Side-chain changes in a nanobody designed against the Elf-5 PNT domain

The target is the PNT domain of bovine Elf-5, an ETS-related transcription factor. Its site is mostly helical and mixes aromatic and aliphatic side chains with polar ones such as serine and glutamine.

Target sequence: YPAFEHQTACDSYWTSVHPEYWTKRHVWEWLQFCCDQYKLDANCISFCHFNISGLQLCGMTQEEFMEAAGVCGEYLYFILQSIRSQG

The binder is a nanobody of 123 residues, with this starting sequence: DVQLVESGGGLVQPGGSLRLSCAASGFISSISAMGWFRQAPGKEREFIGGIIIGDGGTYYAVSVKGRFTISRDNSKNTLYLQMNSLRPEDTAVYYCAALAPARGRPYGLYAYWGQGTLVTVSS

Modelled complex:
């Protein structure tokens, strides 16, 4: 089995993976995407609190998002619920 | 392409109320969620609340919970924001947003923004 992790990942890879199966890298890519798309201040996000898997991310409460990202956390929580409601 | 047009902004006294509207048109069938944001001068854009289209679930920022209500008219593809008990700190440009995936990328929600409507709360 060759390792394909050195292949260039595109932004669509994590966008085709259900959030429960996101890796830590996917979670960070999602956070950066949200900052770019929704004009969020990345400085309000504690990226060390998001050094977690998608399964752990999907288990977070709205309050936990707020602790990790302040006012951005309320929106990140909403976006995640919007993604999860699709399937 | 999703087009969003906000309306209903204006000048209001503290304690007053306003109702904002956001009319959606274009490729609206792919919209997964809609929401309201605001941006005061010199500040970052702030999430107010949103609604998930599929299940109708509503979400609110702590700063506005109990004062603001989000609703949607399915027949008109119009999102509403009822703002009550307004305070000077609610002064901002209010933006409507729609969240929709790109084709073949179901879990990446792209943002589509309206032009914004100004709300000023001042005595």
């Amino acid at each position: 089995y060759p390792a394909f992790e050195h292949q260039t990942a595109c932004d669509s890879y994590w966008t085709s993976v259900h959030p429960e199966y996101w890796t830590k890298r996917h979670v960070w890519e999602w956070l950066q995407f949200c900052c770019d798309q929704y004009k969020l201040d990345a400085n309000c996000i504690s990226f060390c609190h998001f050094n977690i898997s998608g399964l752990q991310l999907c288990g977070m409460t709205q309050e936990e998002f707020m602790e990790a990202a302040g006012v951005c956390g309320e929106y990140l929580y909403f976006i995640l619920q919007s993604i999860r409601s699709q399937g | 392409d999703v087009q969003l047009v906000e309306s209903g902004g204006g000048l209001v006294q503290p304690g007053g109320s306003l109702r904002l509207s956001c009319a959606a048109s274009g490729f609206i069938s792919s919209i997964s969620a809609m929401g309201w944001f605001r941006q005061a001068p010199g500040k970052e854009r702030e999430f107010i609340g949103g609604i998930i289209i599929g299940d109708g679930g509503t979400y609110y920022a702590v700063s506005v919970k109990g004062r603001f209500t989000i609703s949607r008219d399915n027949s008109k593809n119009t999102l509403y924001l009822q703002m009550n008990s307004l305070r000077p700190e609610d002064t901002a440009v209010y933006y409507c947003a729609a969240l929709a995936p790109a084709r073949g990328r179901p879990y990446g929600l792209y943002a589509y923004w309206g032009q914004g409507t100004l709300v000023t709360v001042s005595s």

Residues are numbered sequentially along each chain, without an antibody numbering scheme. All structures and effects on binding are computed, and none has been measured in the laboratory. Each trial changes the parent, meaning the best design so far.

Trial 1. S32H replaces Ser32 in the binder's CDR1, which lies against target Gln86 and hydrogen-bonds to it. In this binder, S32H is predicted to leave binding essentially unaltered, and it is not kept. Histidine preserves both interactions, which may explain why its larger size is tolerated.

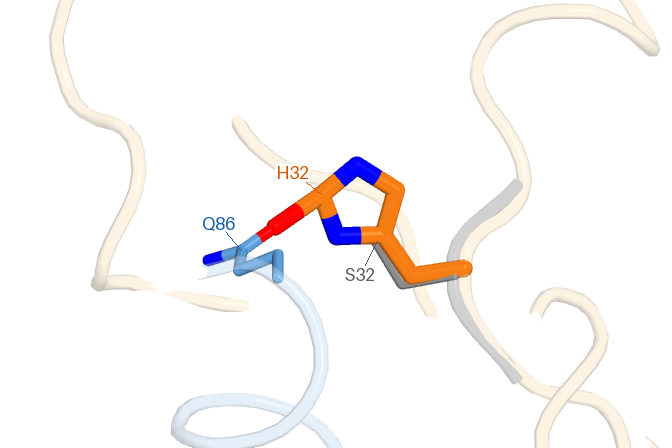
S32H beside target Gln86, with the old side chain in gray, the new one in orange and the target residue in blue. The close-ups each come from a single predicted structure, whose polar contacts are dashed; the text counts only contacts that most of the models share.

Trial 2. R105L replaces Arg105 in the binder's CDR3, which rests on target Thr15. The prediction: no real change in binding, so the parent stays. Leucine also rests on Thr15, and the backbone of binder residues 45 to 47 gains hydrogen bonds to target Tyr75. The positive charge appears dispensable in this parent.

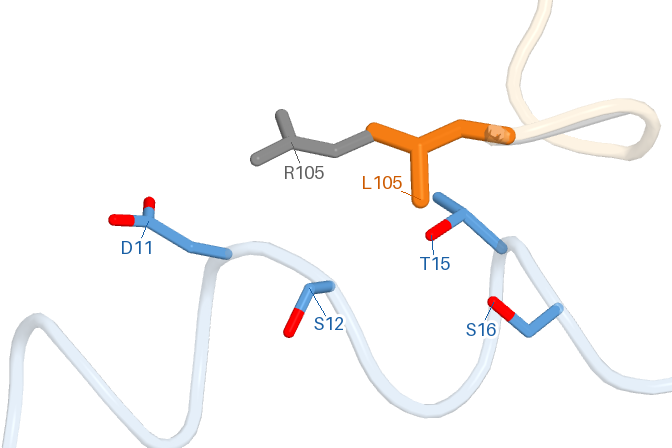
R105L with target Asp11, Ser12, Thr15 and Ser16.

Trial 3. A111F enlarges CDR3 Ala111, which touches target Gln37 and Tyr38 and hydrogen-bonds to Gln37 through its backbone. The variant's predicted affinity roughly matches the parent's, and alanine stays. Phenylalanine reaches further, to target Tyr75 and Ile79, but the backbone bond is lost, so gains and losses may cancel.

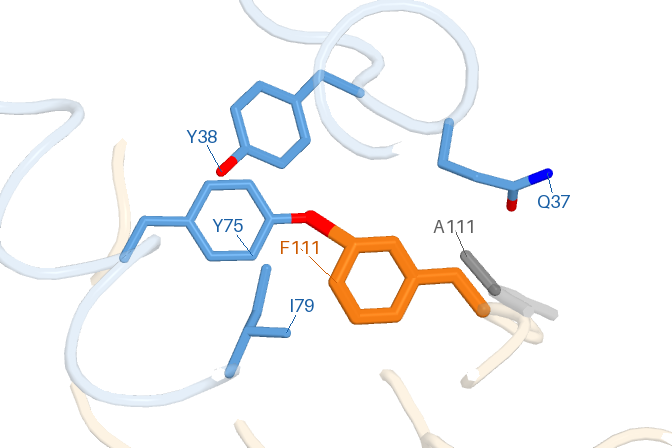
A111F with target Gln37, Tyr38, Tyr75 and Ile79.

Trial 4. G108A adds a methyl group to CDR3 Gly108, which only grazes target Trp14, Thr15 and Phe33. Relative to the parent, G108A is expected to bind about the same, and it is set aside. Alanine sits more firmly against those residues. Losses elsewhere, including backbone hydrogen bonds from binder Gly104 and Ala111, may offset the closer fit.

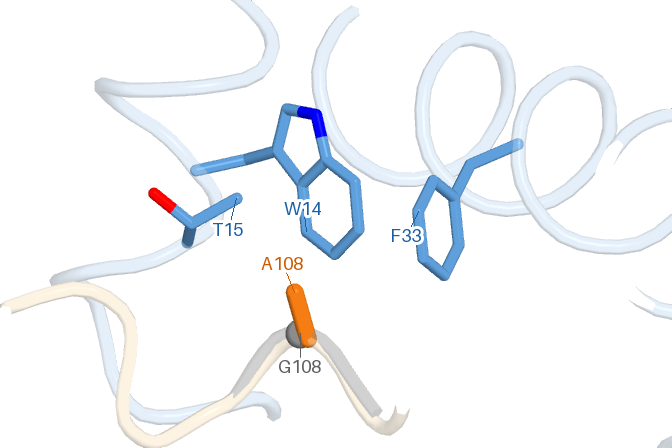
G108A with target Trp14, Thr15 and Phe33.

Trial 5. A111Q puts a longer, polar side chain in place of binder Ala111, next to target Gln37 and Tyr38. In this binder, A111Q slightly boosts predicted binding, and the variant becomes the parent. Glutamine gives up Gln37 but lies against target Tyr38 and Tyr75, hydrogen-bonding to the latter. Since phenylalanine also reaches Tyr75 without benefit, the hydrogen bond is a likelier source of the gain than bulk alone.

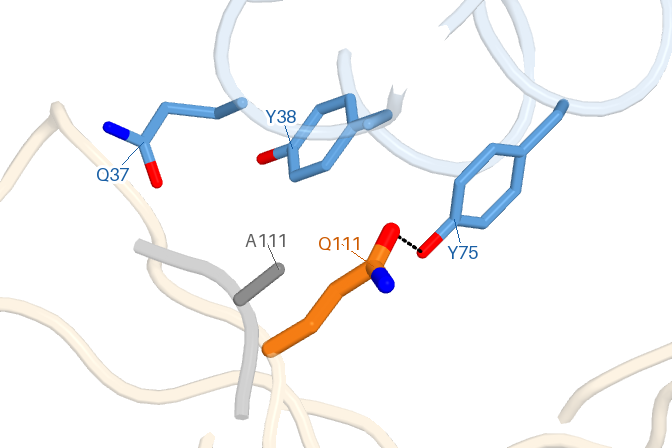
A111Q with target Gln37, Tyr38 and Tyr75.

Trial 6. P101R replaces CDR3 Pro101, which makes only a glancing contact with target Gln86. The computed result: no appreciable change in binding, so proline stays. Arginine lies along Gln86 and hydrogen-bonds to it. The cost of ordering a long, flexible side chain may use up what this contact offers.

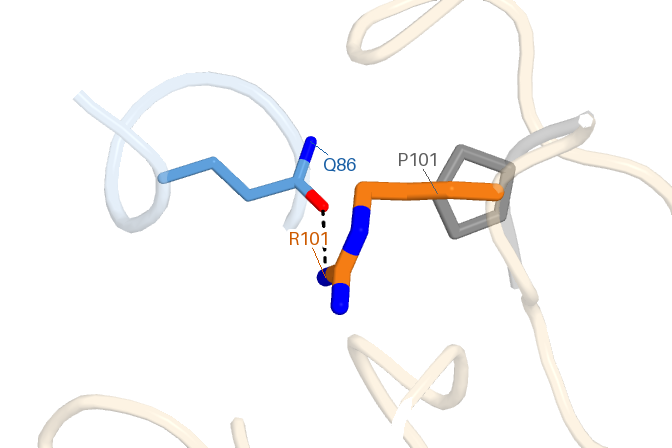
P101R with target Gln86.

Trial 7. L109R puts a charge at CDR3 Leu109, whose side chain meets target Ile83 while its backbone hydrogen-bonds to target Tyr38. Predicted affinity decreases relative to the parent, and leucine is retained. Arginine keeps those contacts, adds hydrogen bonds to target Ser82 and touches target Gln86. A plausible explanation is that the new bonds do not repay the cost of stripping water from a charged group beside nonpolar Ile83.

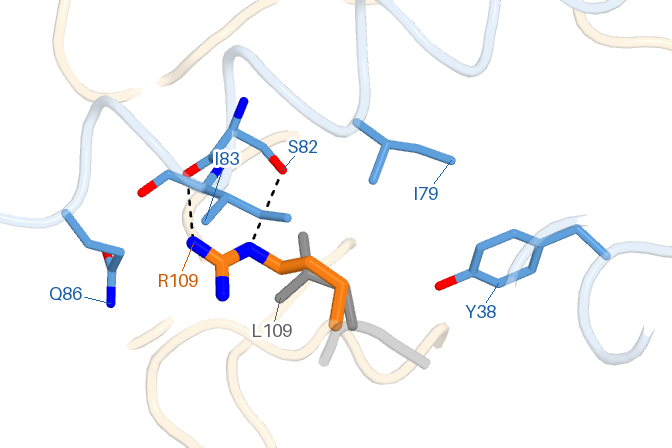
L109R with target Tyr38, Ile79, Ser82, Ile83 and Gln86.

Trial 8. P106N replaces CDR3 Pro106, whose backbone hydrogen-bonds to target Gln86. Relative to the parent, P106N is expected to bind about equally well, and it is not adopted. Asparagine loses that bond and merely brushes target Thr15 and Gln86. Its neighbors may compensate, as binder Arg105 bonds to the backbone of target Gly87 and binder Tyr107 reaches Gln86.

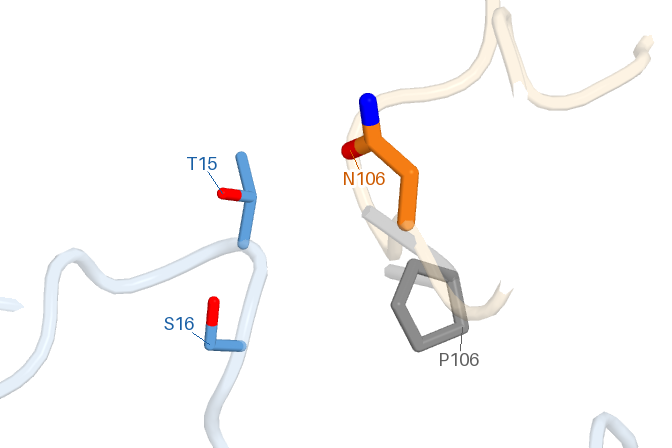
P106N with target Thr15 and Ser16.

Trial 9. Y110E substitutes an acidic residue for CDR3 Tyr110, which lies against target Phe33 and Gln37. In this binder, Y110E does not noticeably alter modelled binding, and the parent stands. Glutamate retains only a faint contact with Gln37, which suggests that the aromatic ring contributes little on balance.

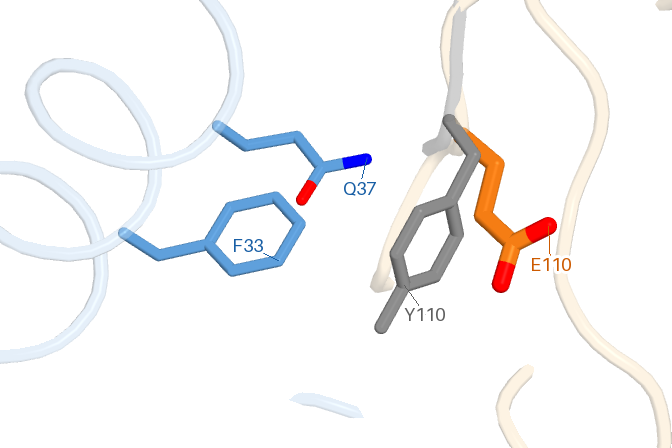
Y110E with target Phe33 and Gln37.

Trial 10. Y110D replaces the same binder tyrosine, beside target Phe33 and Gln37, with a shorter acid. The prediction: a slightly better binder, making A111Q/Y110D the parent. Aspartate has no lasting contact with the target. Binder Ile52 gains contact with target Phe78, but it also does so with Y110E, so the contacts do not explain the improvement.

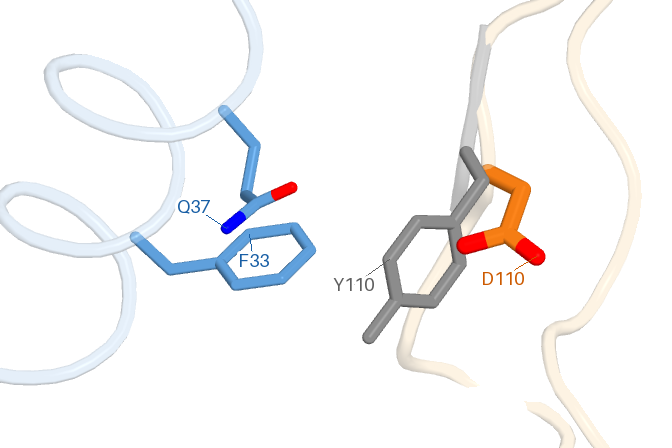
Y110D with target Phe33 and Gln37.

Trial 11. R105L is now made in the A111Q/Y110D parent, where binder Arg105 still rests on target Thr15. The variant's computed affinity falls below the parent's, and arginine stays. Leucine keeps the Thr15 contact, but backbone hydrogen bonds disappear between binder Pro106 and target Gln86, and between binder Leu109 and target Tyr38. Because the same change is neutral in trial 2, arginine may help seat the loop in a way that depends on the surrounding sequence.

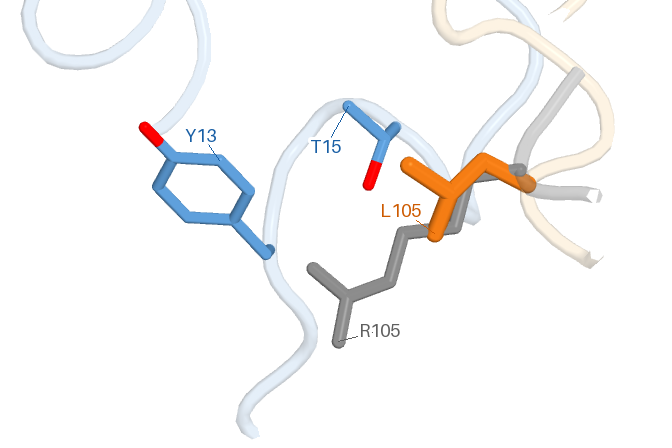
R105L with target Tyr13 and Thr15.

Trial 12. I52W enlarges Ile52 in the binder's CDR2, which contacts target Phe78, Gln81 and Ser82. Relative to the parent, I52W is predicted to bind much the same, and it is not kept. Tryptophan holds these contacts and hydrogen-bonds to Ser82 and the backbone of Phe78. Binder Tyr59 meanwhile leaves target Gln81 for other partners, so accommodating the large ring may cancel its benefit.

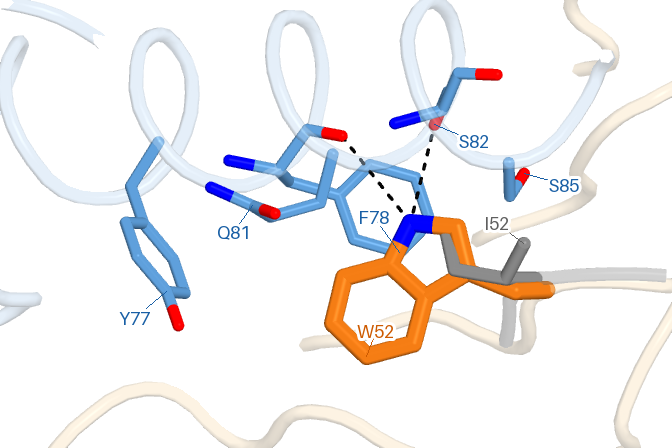
I52W with target Tyr77, Phe78, Gln81, Ser82 and Ser85.

Trial 13. S32Y replaces binder Ser32, which in this parent hydrogen-bonds to target Ser82 and touches target Gln86. In this binder, S32Y greatly reduces predicted binding, and serine is retained. Tyrosine still touches Gln86 but makes no hydrogen bond to the target. Binder Ile52 loses contact with Ser82, and binder Tyr60 and Pro106 lose backbone bonds to the target. Histidine is tolerated in trial 1, where it keeps a hydrogen bond, so the likely problem is greater bulk without that bond, although the parents differ.

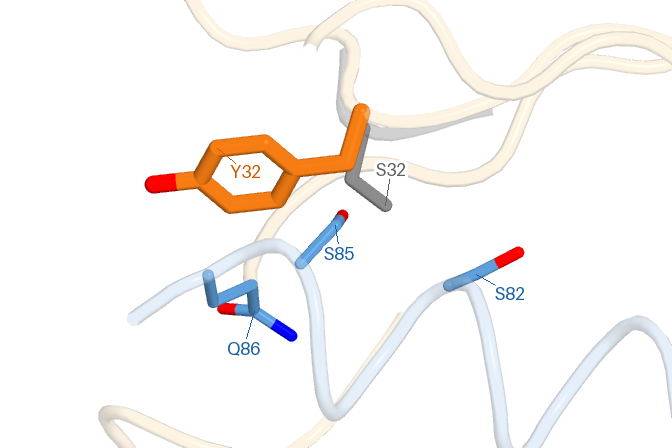
S32Y with target Ser82, Ser85 and Gln86.

Trial 14. I52T puts a smaller, hydroxyl-bearing residue in place of binder Ile52, against target Phe78, Gln81 and Ser82. The computed result: a better binder, which becomes the parent. Threonine leaves Phe78 and sits against target Gln81, Ser82 and Ser85. Binder Ser32 regains its hydrogen bond to target Gln86, while binder Ala33 and Leu109 come into contact with Ser82. A small polar side chain probably suits this polar stretch of helix and lets nearby residues settle closer.

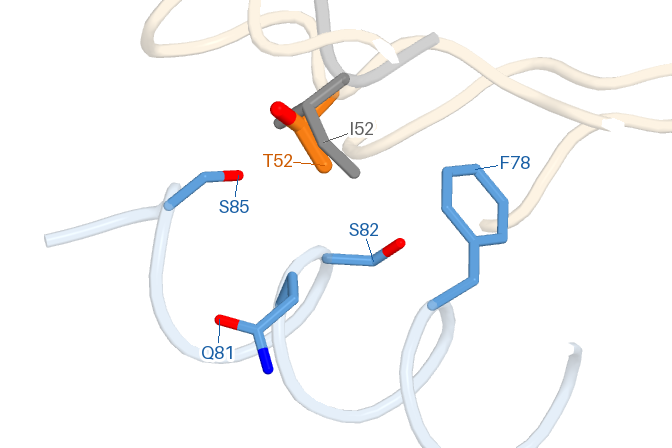
I52T with target Phe78, Gln81, Ser82 and Ser85.

The best design overall is I52T/Y110D/A111Q. It is predicted to bind far better than the starting nanobody, and its interface is modelled with confidence.

Final sequence: DVQLVESGGGLVQPGGSLRLSCAASGFISSISAMGWFRQAPGKEREFIGGITIGDGGTYYAVSVKGRFTISRDNSKNTLYLQMNSLRPEDTAVYYCAALAPARGRPYGLDQYWGQGTLVTVSS

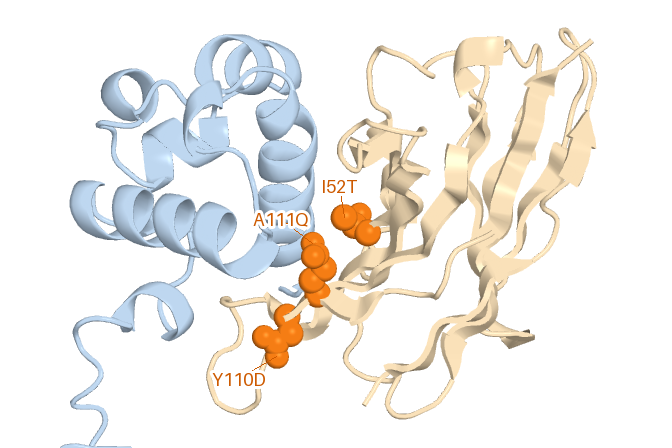
The final complex, with the target in pale blue, the binder in pale orange and the side chains of I52T/Y110D/A111Q as orange spheres.

For this target, the predictions favor a nonpolar core accompanied by well-placed polar groups. Binder Phe37, Phe47, Tyr59, Ala33 and Leu99 together cover target Tyr75, Tyr77, Phe78 and Ile79. Binder Tyr107 lies along target Thr15 to Pro19 and pairs its backbone with that of Thr15. These binder positions are never varied, so their importance is inferred from contacts alone.

Among the binder positions tested, the predictions favor a small polar residue, threonine, at 52 and a compact hydrogen-bonding residue such as serine at 32. They prefer leucine at 109, against target Ile83, and, in the later parent, arginine at 105. Smaller gains come from glutamine at 111, which bonds to target Tyr75, and aspartate at 110, which needs no direct contact. The changes to avoid are tyrosine at 32, arginine at 109 and, once A111Q/Y110D is present, leucine at 105. Enlarging a side chain merely to add contacts, as with Trp52, Arg101 or Phe111 in the binder, brings no predicted gain.